# Antibody substitutions against a guanylyltransferase

The target is 3-phospho-D-glycerate guanylyltransferase from a Rhizobiaceae bacterium.

Target (residues cited without a prefix): MHILIPVKQLDRGKSRLAGVLDSKARKALCRFLLDRTLRLVHGLEWRLVTADEQLLEEFGERAIADHRGDLNGALEDTIEALGEPYMILPTDLPLATKDAVAAMVASGPVAIAPDRRGEGTNALVVQKPELMRLHFGTDSFKLHCVEARSHGTEPVILTDPKLAFDLDLPQDYRAWMAVPEAEAWRRELKRLRDQDAAQTL

Starting antibody Fv (heavy chain H: and light chain L:, each numbered sequentially): VH: EVQLAESGGGLVQPGGSLRLSCAASGFTLKKAIMHWVRQVTGNGLEWVSTIYRSGKAHYSDSVKGRFTVSRENAKNALFLQINGLRAGDTAVYYCARTRDIGRVILDLWGRGTLVTVSS VL: DIQMTQSPSSLSASLGDRVTITCRASQTIVKYLNWYQQKPGKAPKLLIYGASNLQIGVPSRFSGSGSGTDFTLTISSLQPEDFATYYCQQGPFGRPVTFGQGTRLEIK

Backbone model:
Amino acid sequence: MHILIPVKQLDRGKSRLAGVLDSKARKALCRFLLDRTLRLVHGLEWRLVTADEQLLEEFGERAIADHRGDLNGALEDTIEALGEPYMILPTDLPLATKDAVAAMVASGPVAIAPDRRGEGTNALVVQKPELMRLHFGTDSFKLHCVEARSHGTEPVILTDPKLAFDLDLPQDYRAWMAVPEAEAWRRELKRLRDQDAAQTL
Amino acid sequence: EVQLAESGGGLVQPGGSLRLSCAASGFTLKKAIMHWVRQVTGNGLEWVSTIYRSGKAHYSDSVKGRFTVSRENAKNALFLQINGLRAGDTAVYYCARTRDIGRVILDLWGRGTLVTVSS
Amino acid sequence: DIQMTQSPSSLSASLGDRVTITCRASQTIVKYLNWYQQKPGKAPKLLIYGASNLQIGVPSRFSGSGSGTDFTLTISSLQPEDFATYYCQQGPFGRPVTFGQGTRLEIK
Repeated sequence: MHILIPVKQLDRGKSRLAGVLDSKARKALCRFLLDRTLRLVHGLEWRLVTADEQLLEEFGERAIADHRGDLNGALEDTIEALGEPYMILPTDLPLATKDAVAAMVASGPVAIAPDRRGEGTNALVVQKPELMRLHFGTDSFKLHCVEARSHGTEPVILTDPKLAFDLDLPQDYRAWMAVPEAEAWRRELKRLRDQDAAQTL
Repeated sequence: EVQLAESGGGLVQPGGSLRLSCAASGFTLKKAIMHWVRQVTGNGLEWVSTIYRSGKAHYSDSVKGRFTVSRENAKNALFLQINGLRAGDTAVYYCARTRDIGRVILDLWGRGTLVTVSS
Repeated sequence: DIQMTQSPSSLSASLGDRVTITCRASQTIVKYLNWYQQKPGKAPKLLIYGASNLQIGVPSRFSGSGSGTDFTLTISSLQPEDFATYYCQQGPFGRPVTFGQGTRLEIK
């Protein structure tokens, strides 16, 4: 089982949060979410898939370059090279836990965790690569289900709230900031704001 | 003791075909990403094809539709079927290995087999 | 496709010389750059991978540097066995593999 972690360039991530976080804070949030996700998969086989050159240098063999500028294509190239069972685990699941990840990895030949609205795909497990073609994007939950069924496999649907919560819009950010799980980020944001105030004086 | 050995090269007329073989020893070929690379005499190296662990293959534009790479795991061998041969296909053909899945590093090469296309 | 341009195309040098060969990629390849040595009638041999990592069994007089688009292979003190052709190669996963055109290093 290889866990593939798609990561946008850190300075370009979370653009839809521009109304509540400046660019420095958004970059810090993207890095915080990456580091958190890496703790969830600690001790497992994982690779980043990214176009971010600093991450490619930092993570060496653990990072695979996205040369296509196309998420589905870059992930599929990696899957073809691996020829092994895989999980797609994005960094924007701030409530995900080790136990939720482990439970999903153990689920069926194809397991899908939809977003809260049942429209997108927050995480995907495929035990045989031939059972899936990736459709991340608009209506990806439905498309991944259709794809699995076209190969004779009924996907296991995981509705765990810890996997269903993705951080995308300002309202998601406000909801997350109100829960205990965001305490570490609240401290980091305060530290970052205090540092900026000191430099302005 | 880790080795690759190519065979099956020879003299062929334009439009002809050959089947090149690459025998692997000291490692399991199925667990590696394998490549064919060719070299025209006195010239540089040109990538020909790659076969991934999944069995999916990719080809350079110059050989697409004419060349087919395959793997026979029971024999621990790689093959290149080369059809519709042209004068420009005259080269020494190497097989090569990449163990790393994140980068193409050709850490093991065979000795090469010569293909000559002459009229 | 990413094009790899080596400079110079050929080079004459004496024993003991410090030799530098450069390789430029048409787009950033981060550090996905490898160097190979090839002697006449022989297969290429990996010298350096990931821009700067010395392959096992390669003498320490060989070194590599660079990142992004500009890379350098250096031989600190040229030996008789170093007269060969040198190739750079970009190796990002998921794209066609491409080589530089080669640099022939000859005895002066």

All structures and outcomes here are computed predictions about the interface, not measurements.

## Step 1

Q: H:His58 in CDR-H2 grazes target Glu80 and L:Pro92 in CDR-L3 rests on His67, while H:Ile105 and L:Gly94 make no steady contact. With H:H58Y + H:I105T + L:P92Q + L:G94R, does the antibody hold the target any differently?

A: Yes, it is predicted to hold on better and becomes the template, the design that further substitutions build on. H:Tyr58 hydrogen-bonds to Glu80, and L:Arg94 forms salt bridges with Asp77 and Glu80. L:Gln92 stays on His67, and H:Thr105 makes no lasting contact. Giving two acids on one helix polar and positive partners probably helps, though no substitution is isolated.

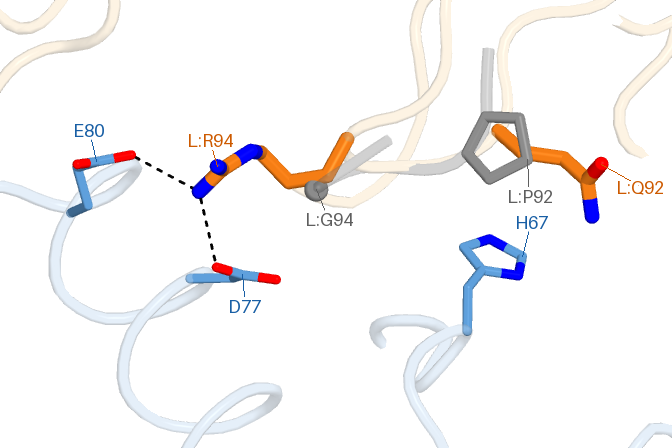
L:G94R and L:P92Q are shown near target His67, Asp77 and Glu80, with old side chains gray, new ones orange and target residues blue. The close-ups each come from a single predicted structure, whose polar contacts are dashed; a bond that most other predictions lack is treated as absent in the text.

## Step 2

Q: In CDR-H3, H:Arg99 forms a salt bridge with target Glu61, and H:Ile101 lies against Ile64 and Leu82. Does H:R99K + H:I101E undermine what the template does well?

A: Yes, severely in the prediction, so the template stays. No reliable binding arrangement emerges. Lysine keeps the positive charge, making glutamate the likelier problem, since it brings a charge to a hydrophobic patch.

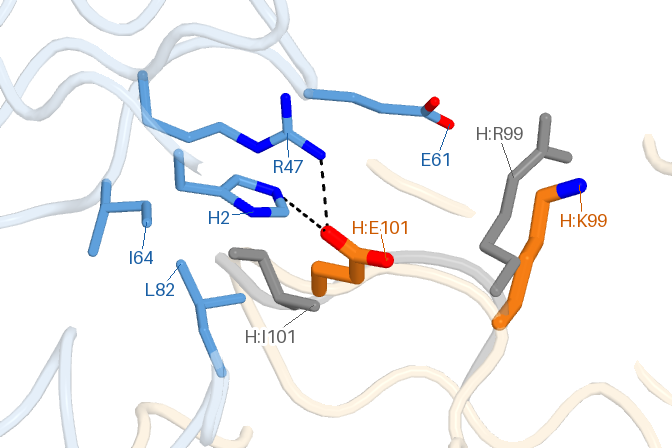
H:I101E and H:R99K are shown with target Arg47, Glu61, Ile64 and Leu82.

## Step 3

Q: H:Thr98 in CDR-H3 has no steady contact, and L:Gln92 touches target His67. Does H:T98N + L:Q92I enhance binding?

A: Yes, predicted binding improves, and this becomes the template. H:Asn98 stays off the target, L:Ile92 keeps the His67 contact, and L:Tyr32 now meets Ala65. A branched nonpolar side chain may fit the histidine ring better, but an indirect effect of H:Asn98 is also possible.

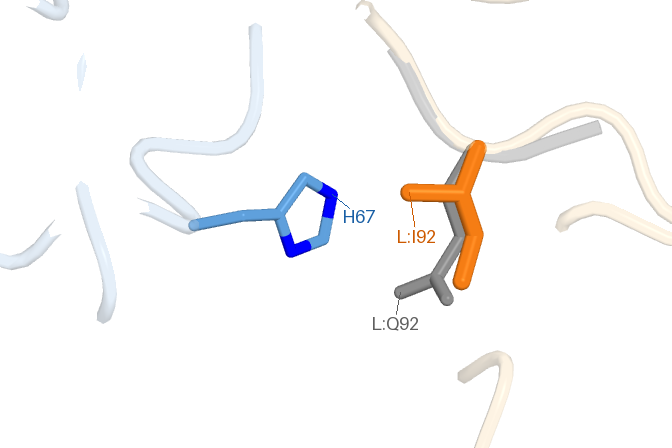
L:Q92I is shown beside target His67.

## Step 4

Q: H:Arg53 in CDR-H2 touches target Leu82 and pairs with Glu84, while H:Arg99 pairs with Glu61. H:Ile33 in CDR-H1 brushes Ala81, and framework L:Tyr49 brushes Glu61. Would H:I33V + H:R53Y + H:R99Y + L:Y49K outcompete the template?

A: No, it would plausibly lose by a wide predicted margin and is dropped. H:Tyr53 keeps Leu82 and makes a backbone hydrogen bond with Ala81. H:Tyr99 and L:Lys49 only graze Glu61, and H:Val33 loses contact. Both arginine salt bridges disappear, which probably outweighs a new one between H:Lys56 and Glu80.

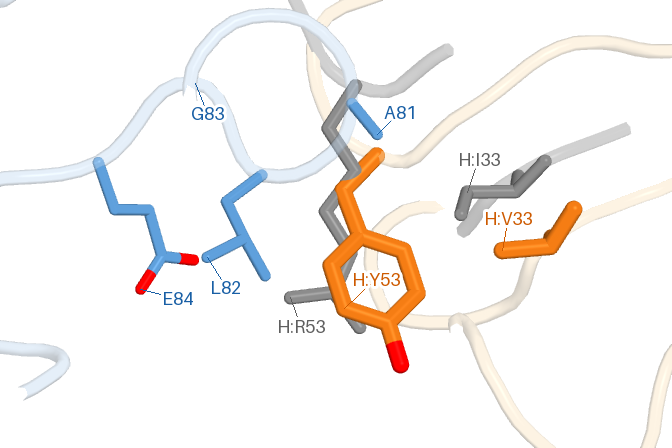
H:R53Y and H:I33V are shown with target Ala81, Leu82 and Glu84.

## Step 5

Q: H:Tyr52 in CDR-H2 rests on target Ala81, and L:Phe93 in CDR-L3 nestles among Ile64, Asp77, Thr78 and Ala81. Is H:Y52R + L:F93Y a stronger binder than the template, or a weaker one?

A: A far weaker one by prediction, so it is set aside. The complex cannot be modelled with confidence. The site around L:Phe93 may have no room for a hydroxyl, or arginine may suit the nonpolar Ala81 poorly.

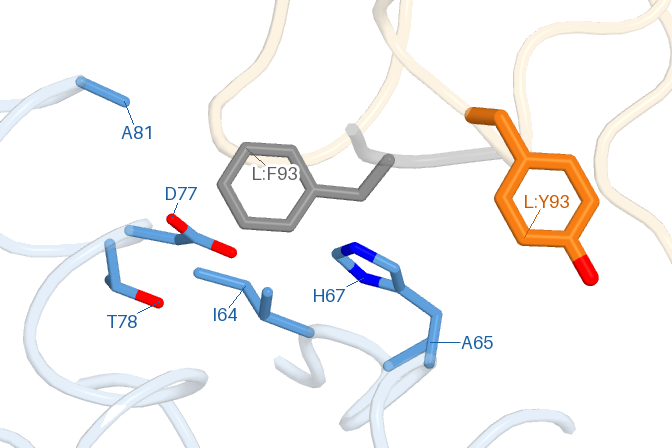
L:F93Y is shown among target Ile64, Asp77, Thr78 and Ala81.

## Step 6

Q: L:Tyr32 in CDR-L1 lies on target Ala65, and L:Arg95 in CDR-L3 skims His67. If we swap in L:Y32F + L:R95T, does the hold change?

A: Not really; the predicted hold is about the same, and the template is kept. L:Phe32 touches Leu56 as well as Ala65, and L:Thr95 settles against His67. Unless the effects cancel, neither the tyrosine hydroxyl nor this arginine's charge seems to matter much.

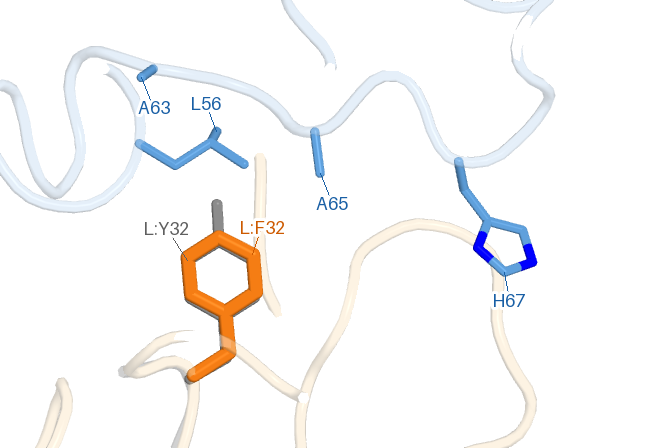
L:Y32F is shown near target Leu56, Ala65 and His67.

## Step 7

Q: H:Tyr52 contacts target Ala81, while L:Tyr49 only just reaches Glu61. Does H:Y52F + L:Y49D undermine the template?

A: Yes, predicted binding falls sharply, and the pair is discarded. H:Phe52 touches Glu80 and Ala81, L:Asp49 has no steady contact, and H:Asp100 loses its salt bridge with Arg47. An added acid near Glu61 may disturb this region through repulsion, although the missing hydroxyl at H:52 could also matter.

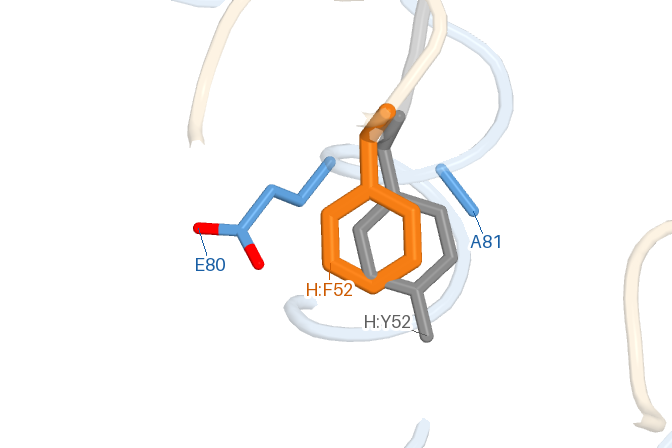
H:Y52F is shown beside target Glu80 and Ala81.

## Step 8

Q: H:Tyr58 hydrogen-bonds to target Glu80, and L:Ile92 leans on His67. Does H:Y58T + L:I92P enhance binding?

A: No, it reduces predicted binding, and the template stands. L:Pro92 still touches His67 and L:Arg94 gains a hydrogen bond to the Asp77 backbone, but H:Thr58 loses Glu80. Threonine is probably too short to reach it. Restoring the original proline may contribute as well.

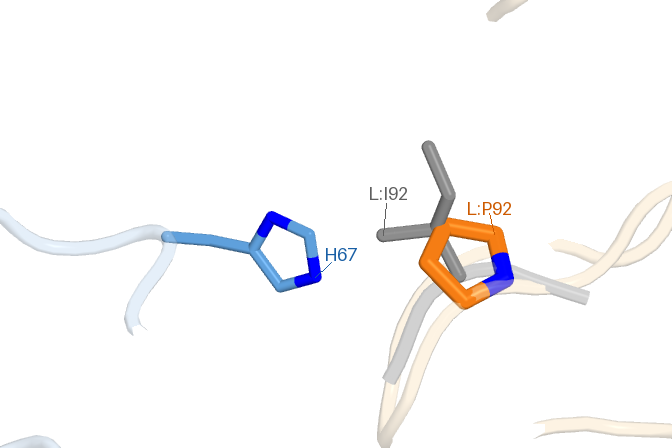
L:I92P is shown next to target His67.

## Step 9

Q: In CDR-H3, H:Asp100 forms a salt bridge with target Arg47 while sitting against the like-charged Glu61, and H:Gly102 grazes Ile64. Would H:D100G + H:G102F outcompete the template?

A: No, it is predicted to lose and is not kept. H:Phe102 spreads across Arg47, Ile64, Thr78, Ala81 and Leu82. However, H:Gly100 makes no steady contact, and H:Ile101 trades Arg47 for Ala81. The extra packing apparently cannot offset the lost salt bridge, or moving the glycine may alter the loop's preferred shape.

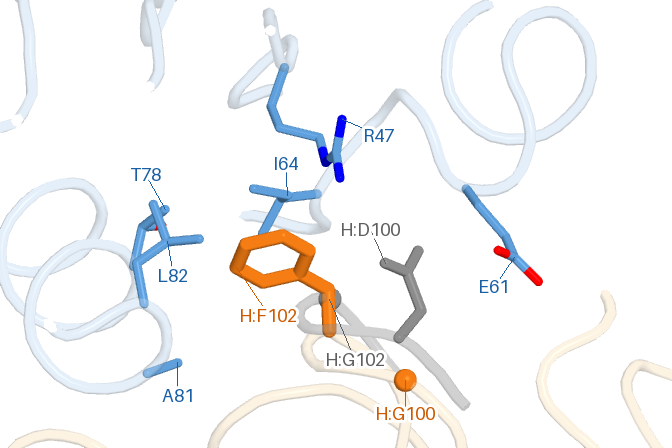
H:G102F and H:D100G are shown with target Arg47, Glu61, Ile64, Thr78, Ala81 and Leu82.

## Step 10

Q: H:Asp100 pairs with target Arg47 close to Glu61, and H:Ile101 touches Arg47 and Leu82. Which better describes H:D100H + H:I101Y: stronger than the template, or weaker?

A: Much weaker in the prediction, so the template remains. H:His100 hydrogen-bonds to Glu61 and H:Tyr101 keeps Leu82, but both lose Arg47. Light-chain contacts shift too: L:Tyr32 moves to Leu56, L:Ile92 moves to Ala65, and L:Phe93 leaves Ile64. As in step 9, relieving the repulsion with Glu61 seems a poor trade for Arg47, and the bulky tyrosine may also displace the antibody.

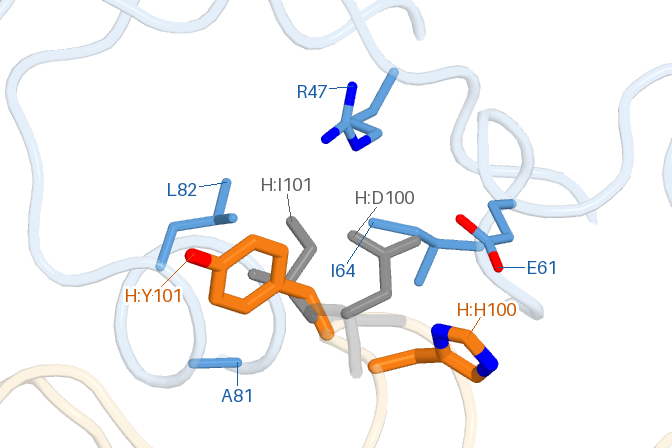
H:I101Y and H:D100H are shown near target Arg47, Glu61 and Leu82.

## Step 11

Q: H:Tyr52 sits on target Ala81, and H:Tyr58 donates a hydrogen bond to Glu80. With H:Y52W + H:Y58L swapped in, does the antibody hold on differently?

A: Yes, it is predicted to lose much of its hold and is dropped. H:Trp52 keeps Ala81 and H:Lys56 gains a salt bridge with Glu80, but H:Leu58 comes away from the target. Losing the tyrosine's hydrogen bond probably hurts, as in step 8, and tryptophan's bulk may add to the cost.

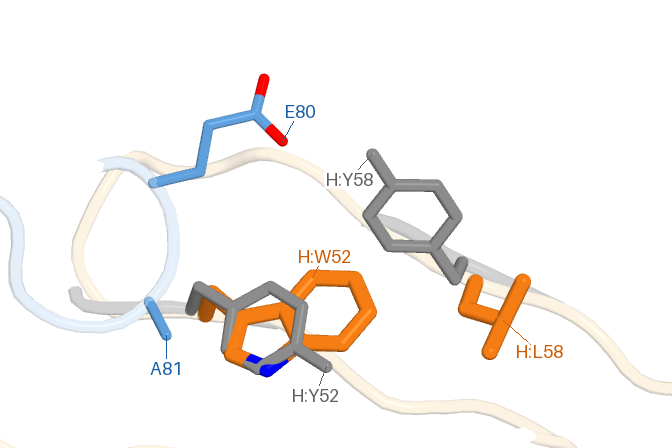
H:Y52W and H:Y58L are shown with target Glu80 and Ala81.

## Step 12

Q: H:Tyr52 and H:Lys56 in CDR-H2 touch target Ala81 and Glu80, respectively. L:Thr28 in CDR-L1 skims Glu53, and L:Phe93 sits between Ile64 and the Asp77 helix. Does H:Y52F + H:K56Y + L:T28M + L:F93L undermine the template?

A: Yes, heavily in the prediction, and none of it is kept. No dependable complex is found, so contacts cannot identify the cause. Leucine may fill the phenylalanine's site poorly, and replacing lysine removes a positive charge beside Glu80.

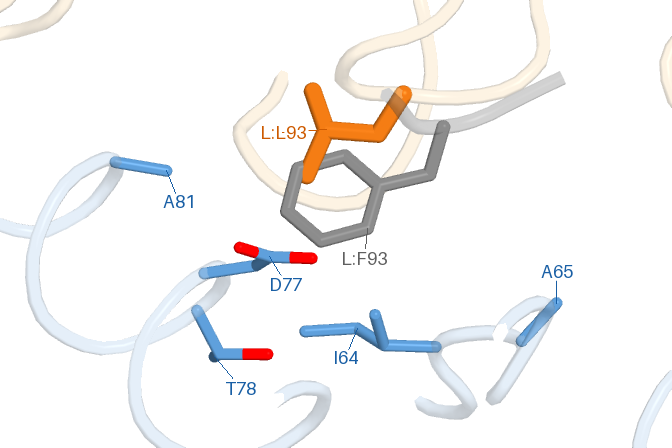
L:F93L is shown among target Ile64, Asp77, Thr78 and Ala81.

## Step 13

Q: L:Val30 in CDR-L1 lies against target Glu53 and Glu57, while L:Asn53 in CDR-L2 has no steady contact. Does L:V30Q + L:N53S enhance binding?

A: Yes, it enhances predicted binding and becomes the template. L:Gln30 touches Glu53 and hydrogen-bonds to it, while L:Ser53 stays clear of the target. An amide probably suits this acidic helix better than valine, whose side chain cannot hydrogen-bond, though neither substitution is tested alone.

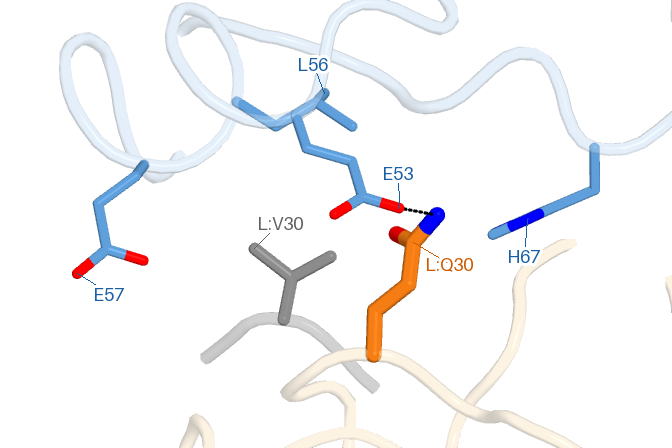
L:V30Q is shown near target Glu53, Leu56 and Glu57.

## Step 14

Q: H:Ile33 brushes target Ala81, and L:Tyr32 now rests on Ala65 and His67. Would H:I33V + L:Y32E outcompete the template?

A: No, the prediction has it losing, so the template stays. H:Val33 still brushes Ala81, but L:Glu32 detaches. The L:Gln30 hydrogen bond also goes, as does packing by H:Tyr58 on Glu80 and H:Arg99 on Glu61. Since phenylalanine is tolerated at L:32 in step 6, the ring is probably what counts, and an acid may be unwelcome near the target's glutamates.

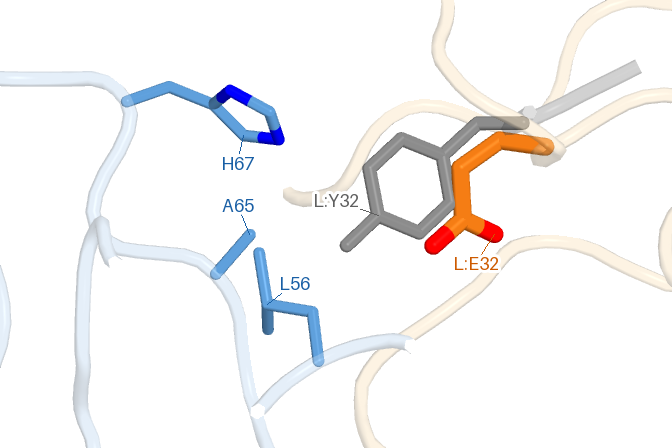
L:Y32E is shown with target Leu56, Ala65 and His67.

## Step 15

Q: H:Ile33 lightly touches target Ala81, while L:Phe93 contacts Ile64, Asp77, Thr78 and Ala81. Is H:I33Q + L:F93G stronger than the template, or weaker?

A: Far weaker as computed, and it is discarded. The model finds no convincing way to dock it. Glycine removes the whole ring and loosens the loop, a likelier cause than changing the marginal contact at H:33.

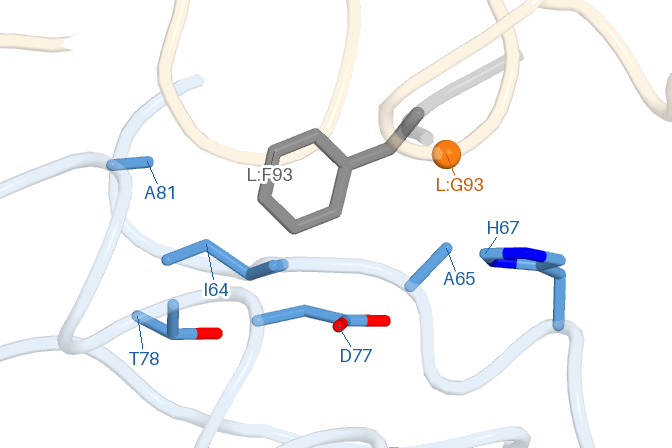
L:F93G is shown among target Ile64, Asp77, Thr78 and Ala81.

## Step 16

Q: H:Lys56 lies along target Glu80, and L:Phe93 spans Ile64, Asp77, Thr78 and Ala81. If we swap in H:K56R + L:F93H, does the hold change?

A: Yes, the predicted hold is much poorer, and the template is retained. H:Arg56 forms a salt bridge with Glu80, but L:His93 leaves the phenylalanine's site for His67. H:Asp100 loses its Arg47 salt bridge, H:Arg53 its backbone bond with Ala81, and H:Arg99 its packing on Glu61. A smaller, more polar ring probably fails to anchor the antibody in place.

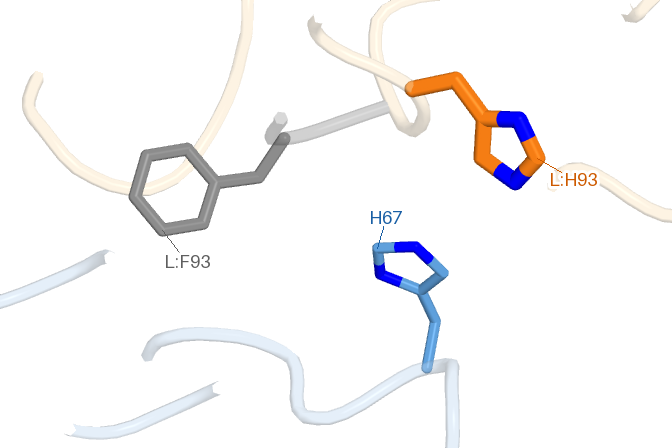
L:F93H is shown near target His67, with the old binder laid onto the new pose.

## The resulting design

The best design comes from step 13 and is predicted, with a confidently modelled interface, to bind far better than the start. It carries H:H58Y + H:T98N + H:I105T + L:V30Q + L:N53S + L:P92I + L:G94R.

Final sequence: VH: EVQLAESGGGLVQPGGSLRLSCAASGFTLKKAIMHWVRQVTGNGLEWVSTIYRSGKAYYSDSVKGRFTVSRENAKNALFLQINGLRAGDTAVYYCARNRDIGRVTLDLWGRGTLVTVSS VL: DIQMTQSPSSLSASLGDRVTITCRASQTIQKYLNWYQQKPGKAPKLLIYGASSLQIGVPSRFSGSGSGTDFTLTISSLQPEDFATYYCQQGIFRRPVTFGQGTRLEIK

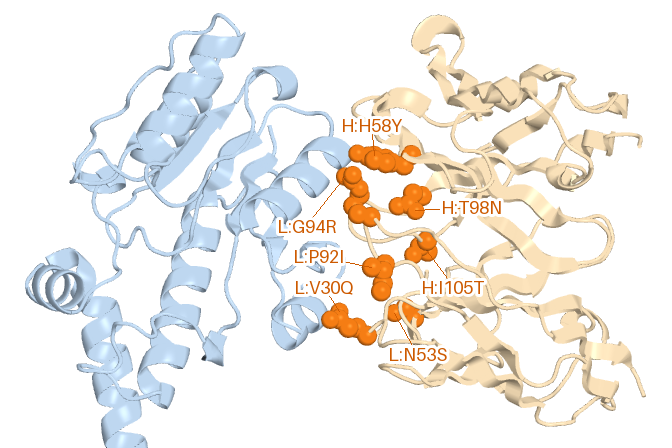
The whole final complex is shown with the target pale blue, the binder pale orange and side chains that differ from the start as orange spheres.

## What this target wants

The predictions favor a nonpolar center: phenylalanine at L:93 and isoleucine at H:101 against target Ile64 and the helix bearing Ala81. Around it they favor tyrosine at H:52 on Ala81, an aromatic ring at L:32 on Ala65, and isoleucine at L:92 on His67.

The target's acids appear to want positive or hydrogen-bonding partners: L:Arg94 for Asp77 and Glu80, H:Tyr58 for Glu80, H:Arg53 for Glu84, H:Arg99 for Glu61, L:Lys31 for Glu57 and L:Gln30 for Glu53. Target Arg47 is paired with H:Asp100, which seems worth keeping despite nearby Glu61.

The predictions disfavor new acids at H:101, L:32 or L:49, replacing L:Phe93 or H:Tyr52 with any residue tried, and giving up salt bridges for extra packing. Because substitutions always come in groups here, each single-position preference remains an inference.